Engineer: The target is bis(5'-nucleosyl)-tetraphosphatase (symmetrical) YqeK from Elusimicrobia bacterium UBA7019.

Target sequence: MNKNTEQKIYNYLSSHLKPERYNHVLAVNDLAVKLAKTYKLDIMKISTAALLHDCAKNMTLEENIKYIKKHKLKIKNIDFVVKYLPQVLHSYIGADIAKKEFNIKDKEIINSIYNHTIGRIGMSDYEKVIFIADALSLDRKYKKAFVSKKIMFSDLDETFKLVLQSKIKYVISKFKVLHPDIIKIWNYYNR

Starting minibinder: MDIDDFFDEIEENNGPKIAERFRKIYKEIKKYVKDPRDAYRTAREFYKIFKKDDVYDDEDFFD

Modelled complex:
């Protein structure tokens, strides 16, 4: 990623995100880069994915729907997501913005944005790092640490499974709707 | 294993609201996990997760 593209990304984020969300994105980027160094991933790819992962976050539901229709996005379970889980739409839209506004063609970057909320069966290490960094960045509030720093920086797959587990606990405990794929994703990584 | 015994266990330990939550979760699991023993195992795994004392209390957790 050249410096002109990087500056364009920061300008986009500052103009489209509320200050708190912008700071969250920076915190995710900080952690994601540290993880990428540990797990020997391309730092520029990881930073690009981390910076863009929430670029659509502050769009309204109406704006999300208009974007999806205008750009003819094909999203699995879209009717279910719009009705029950609109908060995850930004991952799909953000991936498309990365392609169209920033000319990102790298599938590791695009998939890391697309799958950062729910995950998927067969996530790459890039996708796992963004999924983990989003959940564990320093701006996040929690009562107890559910992943130690030692595990986080020594075992990527175990860290990913612990984050997935914590997301499922959150959904169950808060009486929220389970995404249709979460059961299959859980079984894939725990069987 | 008897799924009704599982729901009775949940109700005794957590009350009827949580037991009904897990009845609905089990119904969802069965849409995607056809083997009843595997569906039961998945439901028990979710119950173990639910019981853990490591609480993440951030309203934007799926952000």
């Amino acid at each position: 990623m050249n410096k002109n593209t990087e500056q364009k990304i920061y300008n986009y984020l500052s103009s489209h995100l509320k200050p708190e969300r912008y700071n969250h994105v920076l915190a995710v980027n900080d952690l994601a880069v540290k993880l990428a160094k540990t797990y020997k991933l391309d730092i520029m790819k990881i930073s690009t994915a981390a910076l863009l992962h929430d670029c659509a976050k502050n769009m309204t539901l109406e704006e999300n729907i208009k974007y999806i229709k205008k750009h003819k996005l094909k999203i699995k379970n879209i009717d279910f997501v719009v009705k029950y889980l609109p908060q995850v739409l930004h991952s799909y839209i953000g991936a498309d913005i990365a392609k169209k506004e920033f000319n990102i063609k790298d599938k590791e970057i695009i998939n890391s944005i697309y799958n950062h909320t729910i995950g998927r069966i067969g996530m790459s290490d890039y996708e796992k790092v963004i999924f983990i960094a989003d959940a564990l960045s320093l701006d996040r509030k929690y009562k107890k640490a559910f992943v130690s720093k030692k595990i986080m920086f020594s075992d990527l797959d175990e860290t990913f499974k612990l984050v997935l587990q914590s997301k499922i606990k959150y959904v169950i405990s808060k009486f929220k709707v389970l995404h249709p794929d979460i059961i299959k994703i859980w079984n894939y990584y725990n069987r | 294993m008897d799924i009704d015994d599982f729901f009775d266990e949940i109700e005794e330990n957590n009350g009827p609201k949580i037991a009904e939550r897990f009845r609905k979760i089990y119904k969802e699991i069965k849409k995607y996990v056809k083997d009843p023993r595997d569906a039961y195992r998945t439901a028990r795994e979710f119950y173990k997760i639910f019981k853990k004392d490591d609480v993440y209390d951030d309203e934007d957790f799926f952000d």

Analyst: All structures and effects on binding here are predictions, not measurements.

Engineer: Does K52Q+F61Y in the binder do anything to binding?

Analyst: Yes, it is predicted to weaken it. Q52 keeps the hydrogen bonds to target Q165 and K169, and Y61 adds one to target S166. These contacts don't explain the decline, though the lost positive charge may matter.

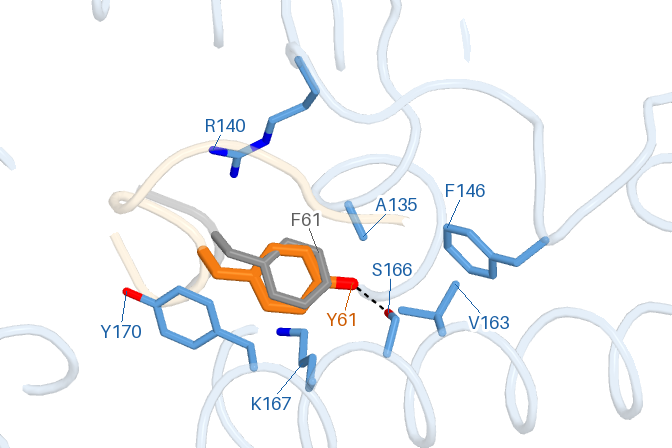
F61Y, with the old side chain gray, the new one orange, and target residues including S166, K167 and Y170 blue. Each close-up shows one of several predicted models, with close polar atoms joined by dashes; the description keeps to bonds found in a majority of the models.

Engineer: Is complex formation favoured or disfavoured by K52E?

Analyst: Strongly disfavoured, in the prediction. The binder no longer has a reliable placement. K52 hydrogen-bonds to target Q165 and K169; reversing its charge may unsettle this loop.

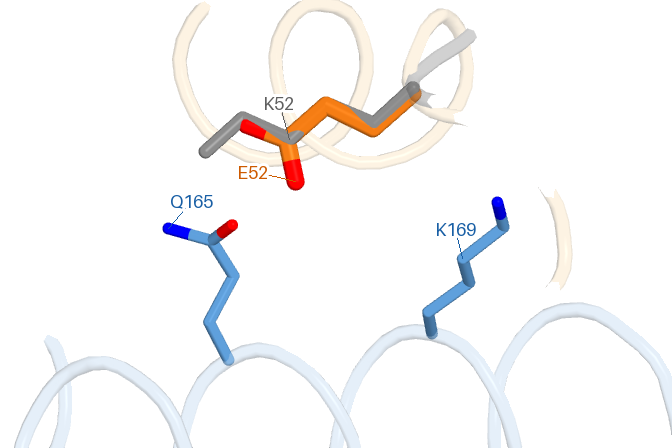
K52E beside target Q165 and K169.

Engineer: Is F46L a help, a hindrance or neither?

Analyst: A large predicted hindrance. F46, on the binder's third helix, rests against target I168, I172, I183 and W186. With leucine no convincing complex emerges, probably because it underfills that hydrophobic patch.

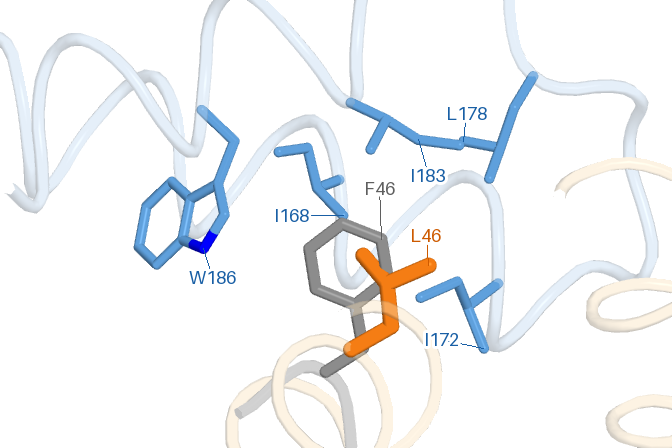
F46L among target I168, I172, I183 and W186.

Engineer: Is R41D+E45D predicted to improve on the best design so far?

Analyst: No, it is a step backward. On the same helix, D41 removes a like-charge pairing with target R191, and D45 still reaches target W186 and R191. However, binder T42 loses its hydrogen bond to R191, and binder Y32 leaves target I183, which may outweigh the relief.

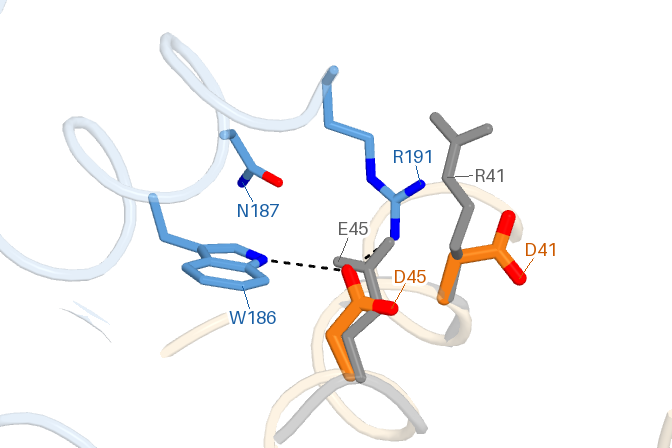
R41D+E45D near target W186, N187 and R191.

Engineer: Would switching to I49Y+D54L improve our hit?

Analyst: No, it is a major predicted setback, leaving the binding mode uncertain. Tyrosine may crowd I49's space between target Q165, I168, K169 and W186, and leucine cannot reproduce D54's salt bridge to K169.

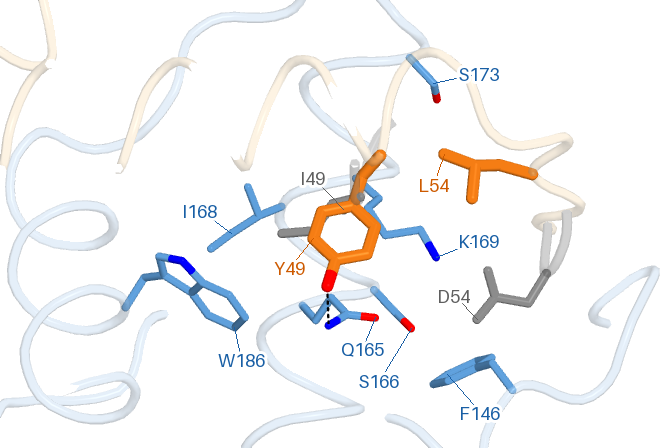
I49Y+D54L with target F146, I168, K169 and W186.

Engineer: I need to at least match the best design so far. Does I49V+E59Q clear that bar?

Analyst: No, it is predicted to fall far short, with no dependable arrangement on the target. Valine may underfill I49's site. E59, in the binder's tail, bonds to target Y170 through its backbone, but its replacement could also contribute.

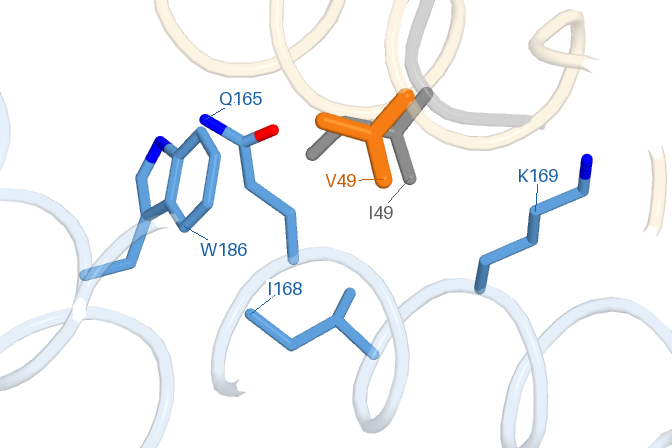
I49V beside target Q165, I168, K169 and W186.

Engineer: Does K52R affect binding at all?

Analyst: Yes, it strengthens predicted binding and is carried forward. R52 makes the same bonds to target Q165 and K169, so the contacts don't explain the gain. Alongside the glutamine and glutamate candidates, it suggests a preference for positive charge.

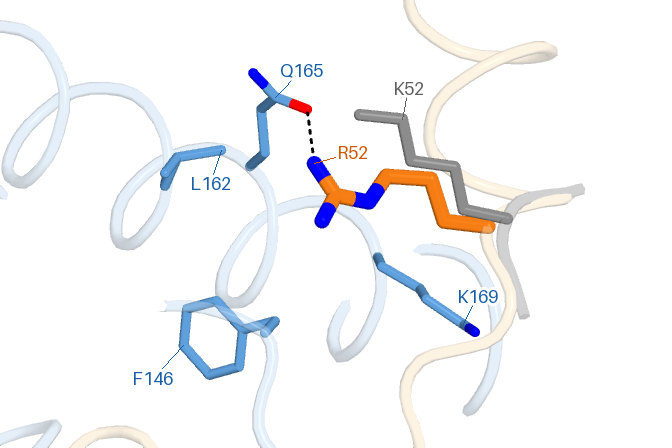
K52R with target F146, L162, Q165 and K169.

Engineer: Does Y56H+D63Y favour or disfavour the complex?

Analyst: It strongly disfavours it in the prediction. H56 still touches target Y142. The terminal Y63 swaps salt bridges with target R21 and R140 for packing against L85, Q87 and V88, perhaps misplacing the tail. Either mutation could be responsible.

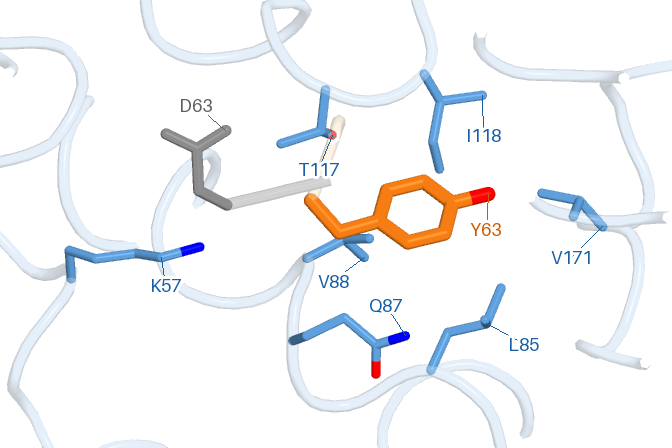
D63Y near target K57, L85, Q87 and V88.

Engineer: What is your verdict on V55L+F61A?

Analyst: A predicted help, and both are kept. V55 only grazes the target, whereas the longer L55 lies against target F146, Q165 and K169. A61 gives up target A135, Y142 and S166 but retains K167 and Y170. Removing the ring may let the loop resettle, though neither mutation is isolated.

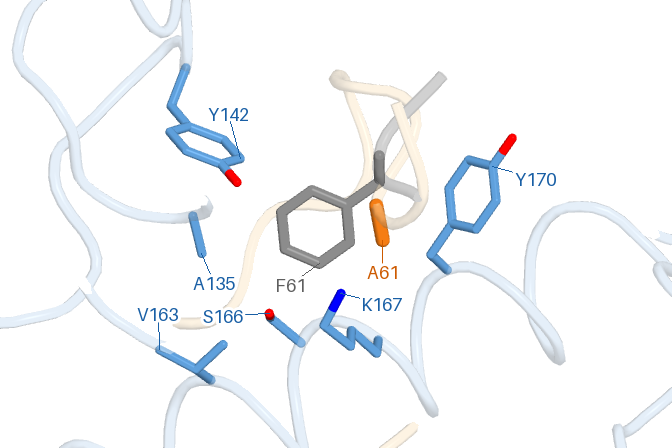
F61A near target A135, Y142, K167 and Y170.

Engineer: Is F50Y+F62Y predicted to improve on the best design so far?

Analyst: No, it is roughly equal and is not kept. Y50 adds contact with target S173. Y62 hydrogen-bonds to the backbone of target V177 and H179 but leaves T117, K167 and Y170. Gains and losses may cancel.

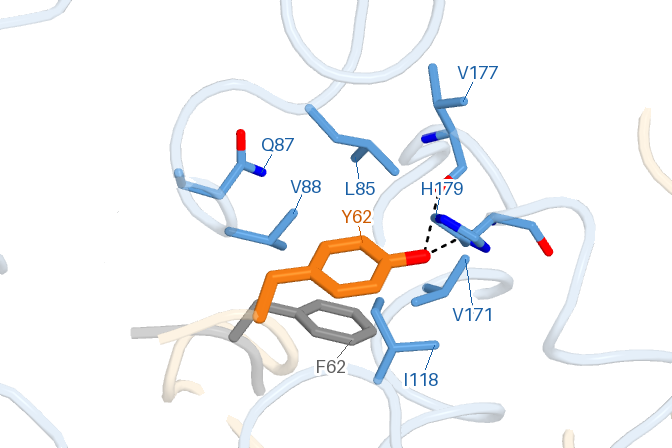
F62Y with target L85, V88, V177 and H179.

Engineer: Would F50Q+D60V give us a better hit?

Analyst: No, a large predicted setback. Q50 still touches target I172, but a polar amide probably suits it less than a ring. V60 trades a hydrogen bond to target Y170 for packing against Y142, F146, S166 and K167, apparently rearranging the tail.

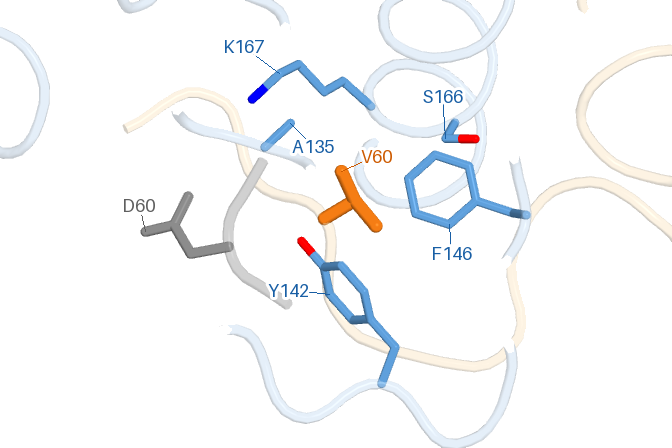
D60V near target Y142, F146 and K167, with the old binder laid onto the new pose.

Engineer: Does E59V+F62Y at least match the best design so far?

Analyst: Yes, it is predicted to surpass it, and both carry forward. V59 leaves target K141 to nestle against Y142, S166 and K167. Y62 again bonds to the backbone of target V177 and H179, presumably through its hydroxyl. The credit cannot be divided.

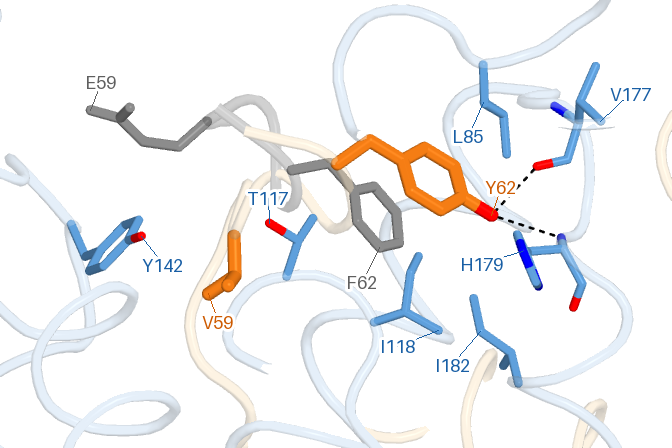
E59V+F62Y with target Y142, V177 and H179.

Engineer: Does R21I+A61D change binding?

Analyst: Yes, predicted binding weakens sharply, with no trustworthy complex. Isoleucine cannot replace the hydrogen bonds from binder R21, on the second helix, to the backbone of target V171, I172 and K176. D61 also puts a charge where alanine rests against target K167.

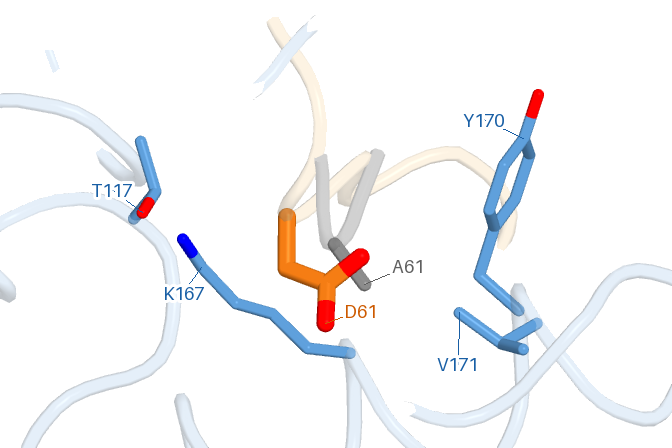
A61D near target T117, K167, Y170 and V171.

Engineer: Is complex formation favoured or disfavoured by R21Q+V59E?

Analyst: Disfavoured, in the prediction. The shorter Q21 keeps bonds to the backbone of target I172 and K176 but misses V171. E59 returns to target K141, abandoning valine's packing. Both losses may count.

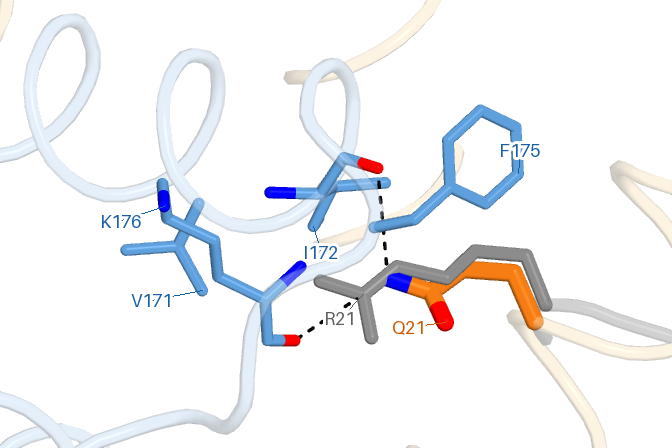
R21Q beside target V171, I172, F175 and K176.

Engineer: Does D63Q help or hinder?

Analyst: Neither, by prediction, so D63 stays. Glutamine gives up salt bridges with target R21, K57 and R140 and merely brushes the surface, suggesting those bridges add little.

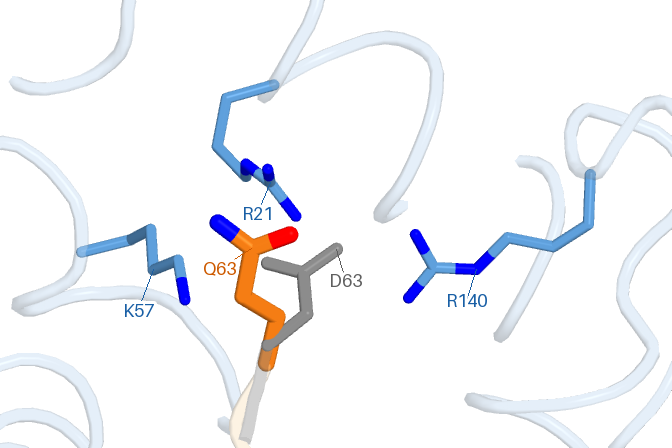
D63Q with target R21, K57 and R140.

Engineer: Is F46M+A61M predicted to be an improvement?

Analyst: No, a large step backward. M46 loses target I168 and L178, consistent with that patch needing a ring. M61 reaches target I118, V171 and I182, possibly competing with binder Y62.

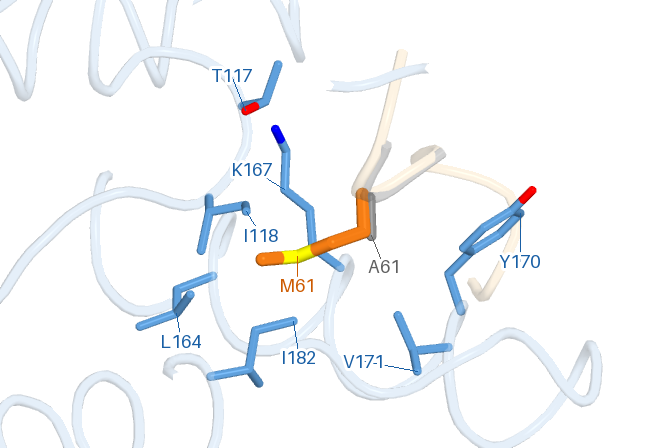
A61M among target I118, K167, V171 and I182.

Engineer: Would switching to D54S improve our hit?

Analyst: No, it is a predicted setback. D54 now has no consistent target contact, and serine only skims target K169. Yet binder L55 loses target Q165 and K169, so aspartate may help shape the loop.

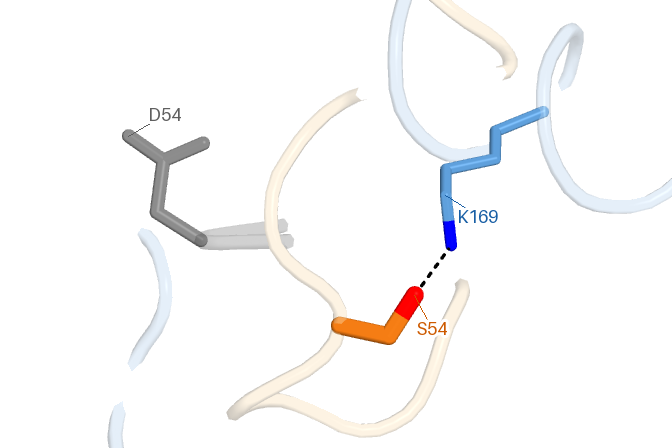
D54S near target K169, with the old binder laid onto the new pose.

Engineer: Is R21F+V59N at least as good as the best design so far?

Analyst: No, it is predicted to fall far short. F21 touches target I172 and K176, but its ring cannot make arginine's hydrogen bonds. Polar N59 leaves valine's site for target R140 and K141. Either change may hurt.

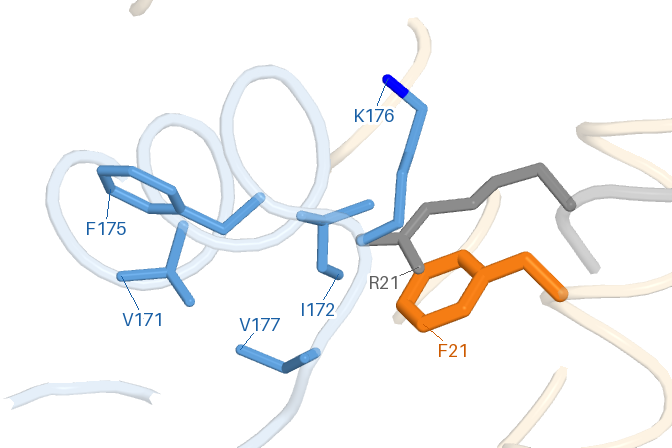
R21F beside target V171, I172, F175 and K176.

Engineer: Which design is best overall?

Analyst: K52R+V55L+E59V+F61A+F62Y, predicted to bind far better than the start, with a confidently modelled interface.

Its sequence: MDIDDFFDEIEENNGPKIAERFRKIYKEIKKYVKDPRDAYRTAREFYKIFKRDDLYDDVDAYD

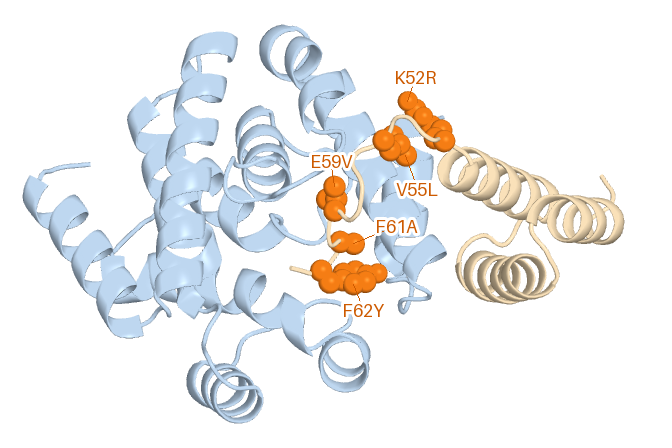
The final complex, target pale blue and binder pale orange, with mutated side chains as orange spheres.

Engineer: What does this target want from a binder?

Analyst: The predictions favour hydrophobic cover for target I168, I172, I183 and W186, with phenylalanine at binder position 46, isoleucine at 49 and an aromatic ring at 50. They favour arginine at binder 21 for the target's backbone, and at 52 beside target Q165. In the binder's tail they favour D54, aliphatic L55 and V59, small A61 and hydrogen-bonding Y62, while position 63 tolerates glutamine. Many of these preferences rest on paired mutations.

They argue against a negative charge at binder 52, losing the ring at 46 and, less certainly, resizing 49 or making 60 or 63 hydrophobic. Extra contacts alone do not ensure better predicted binding.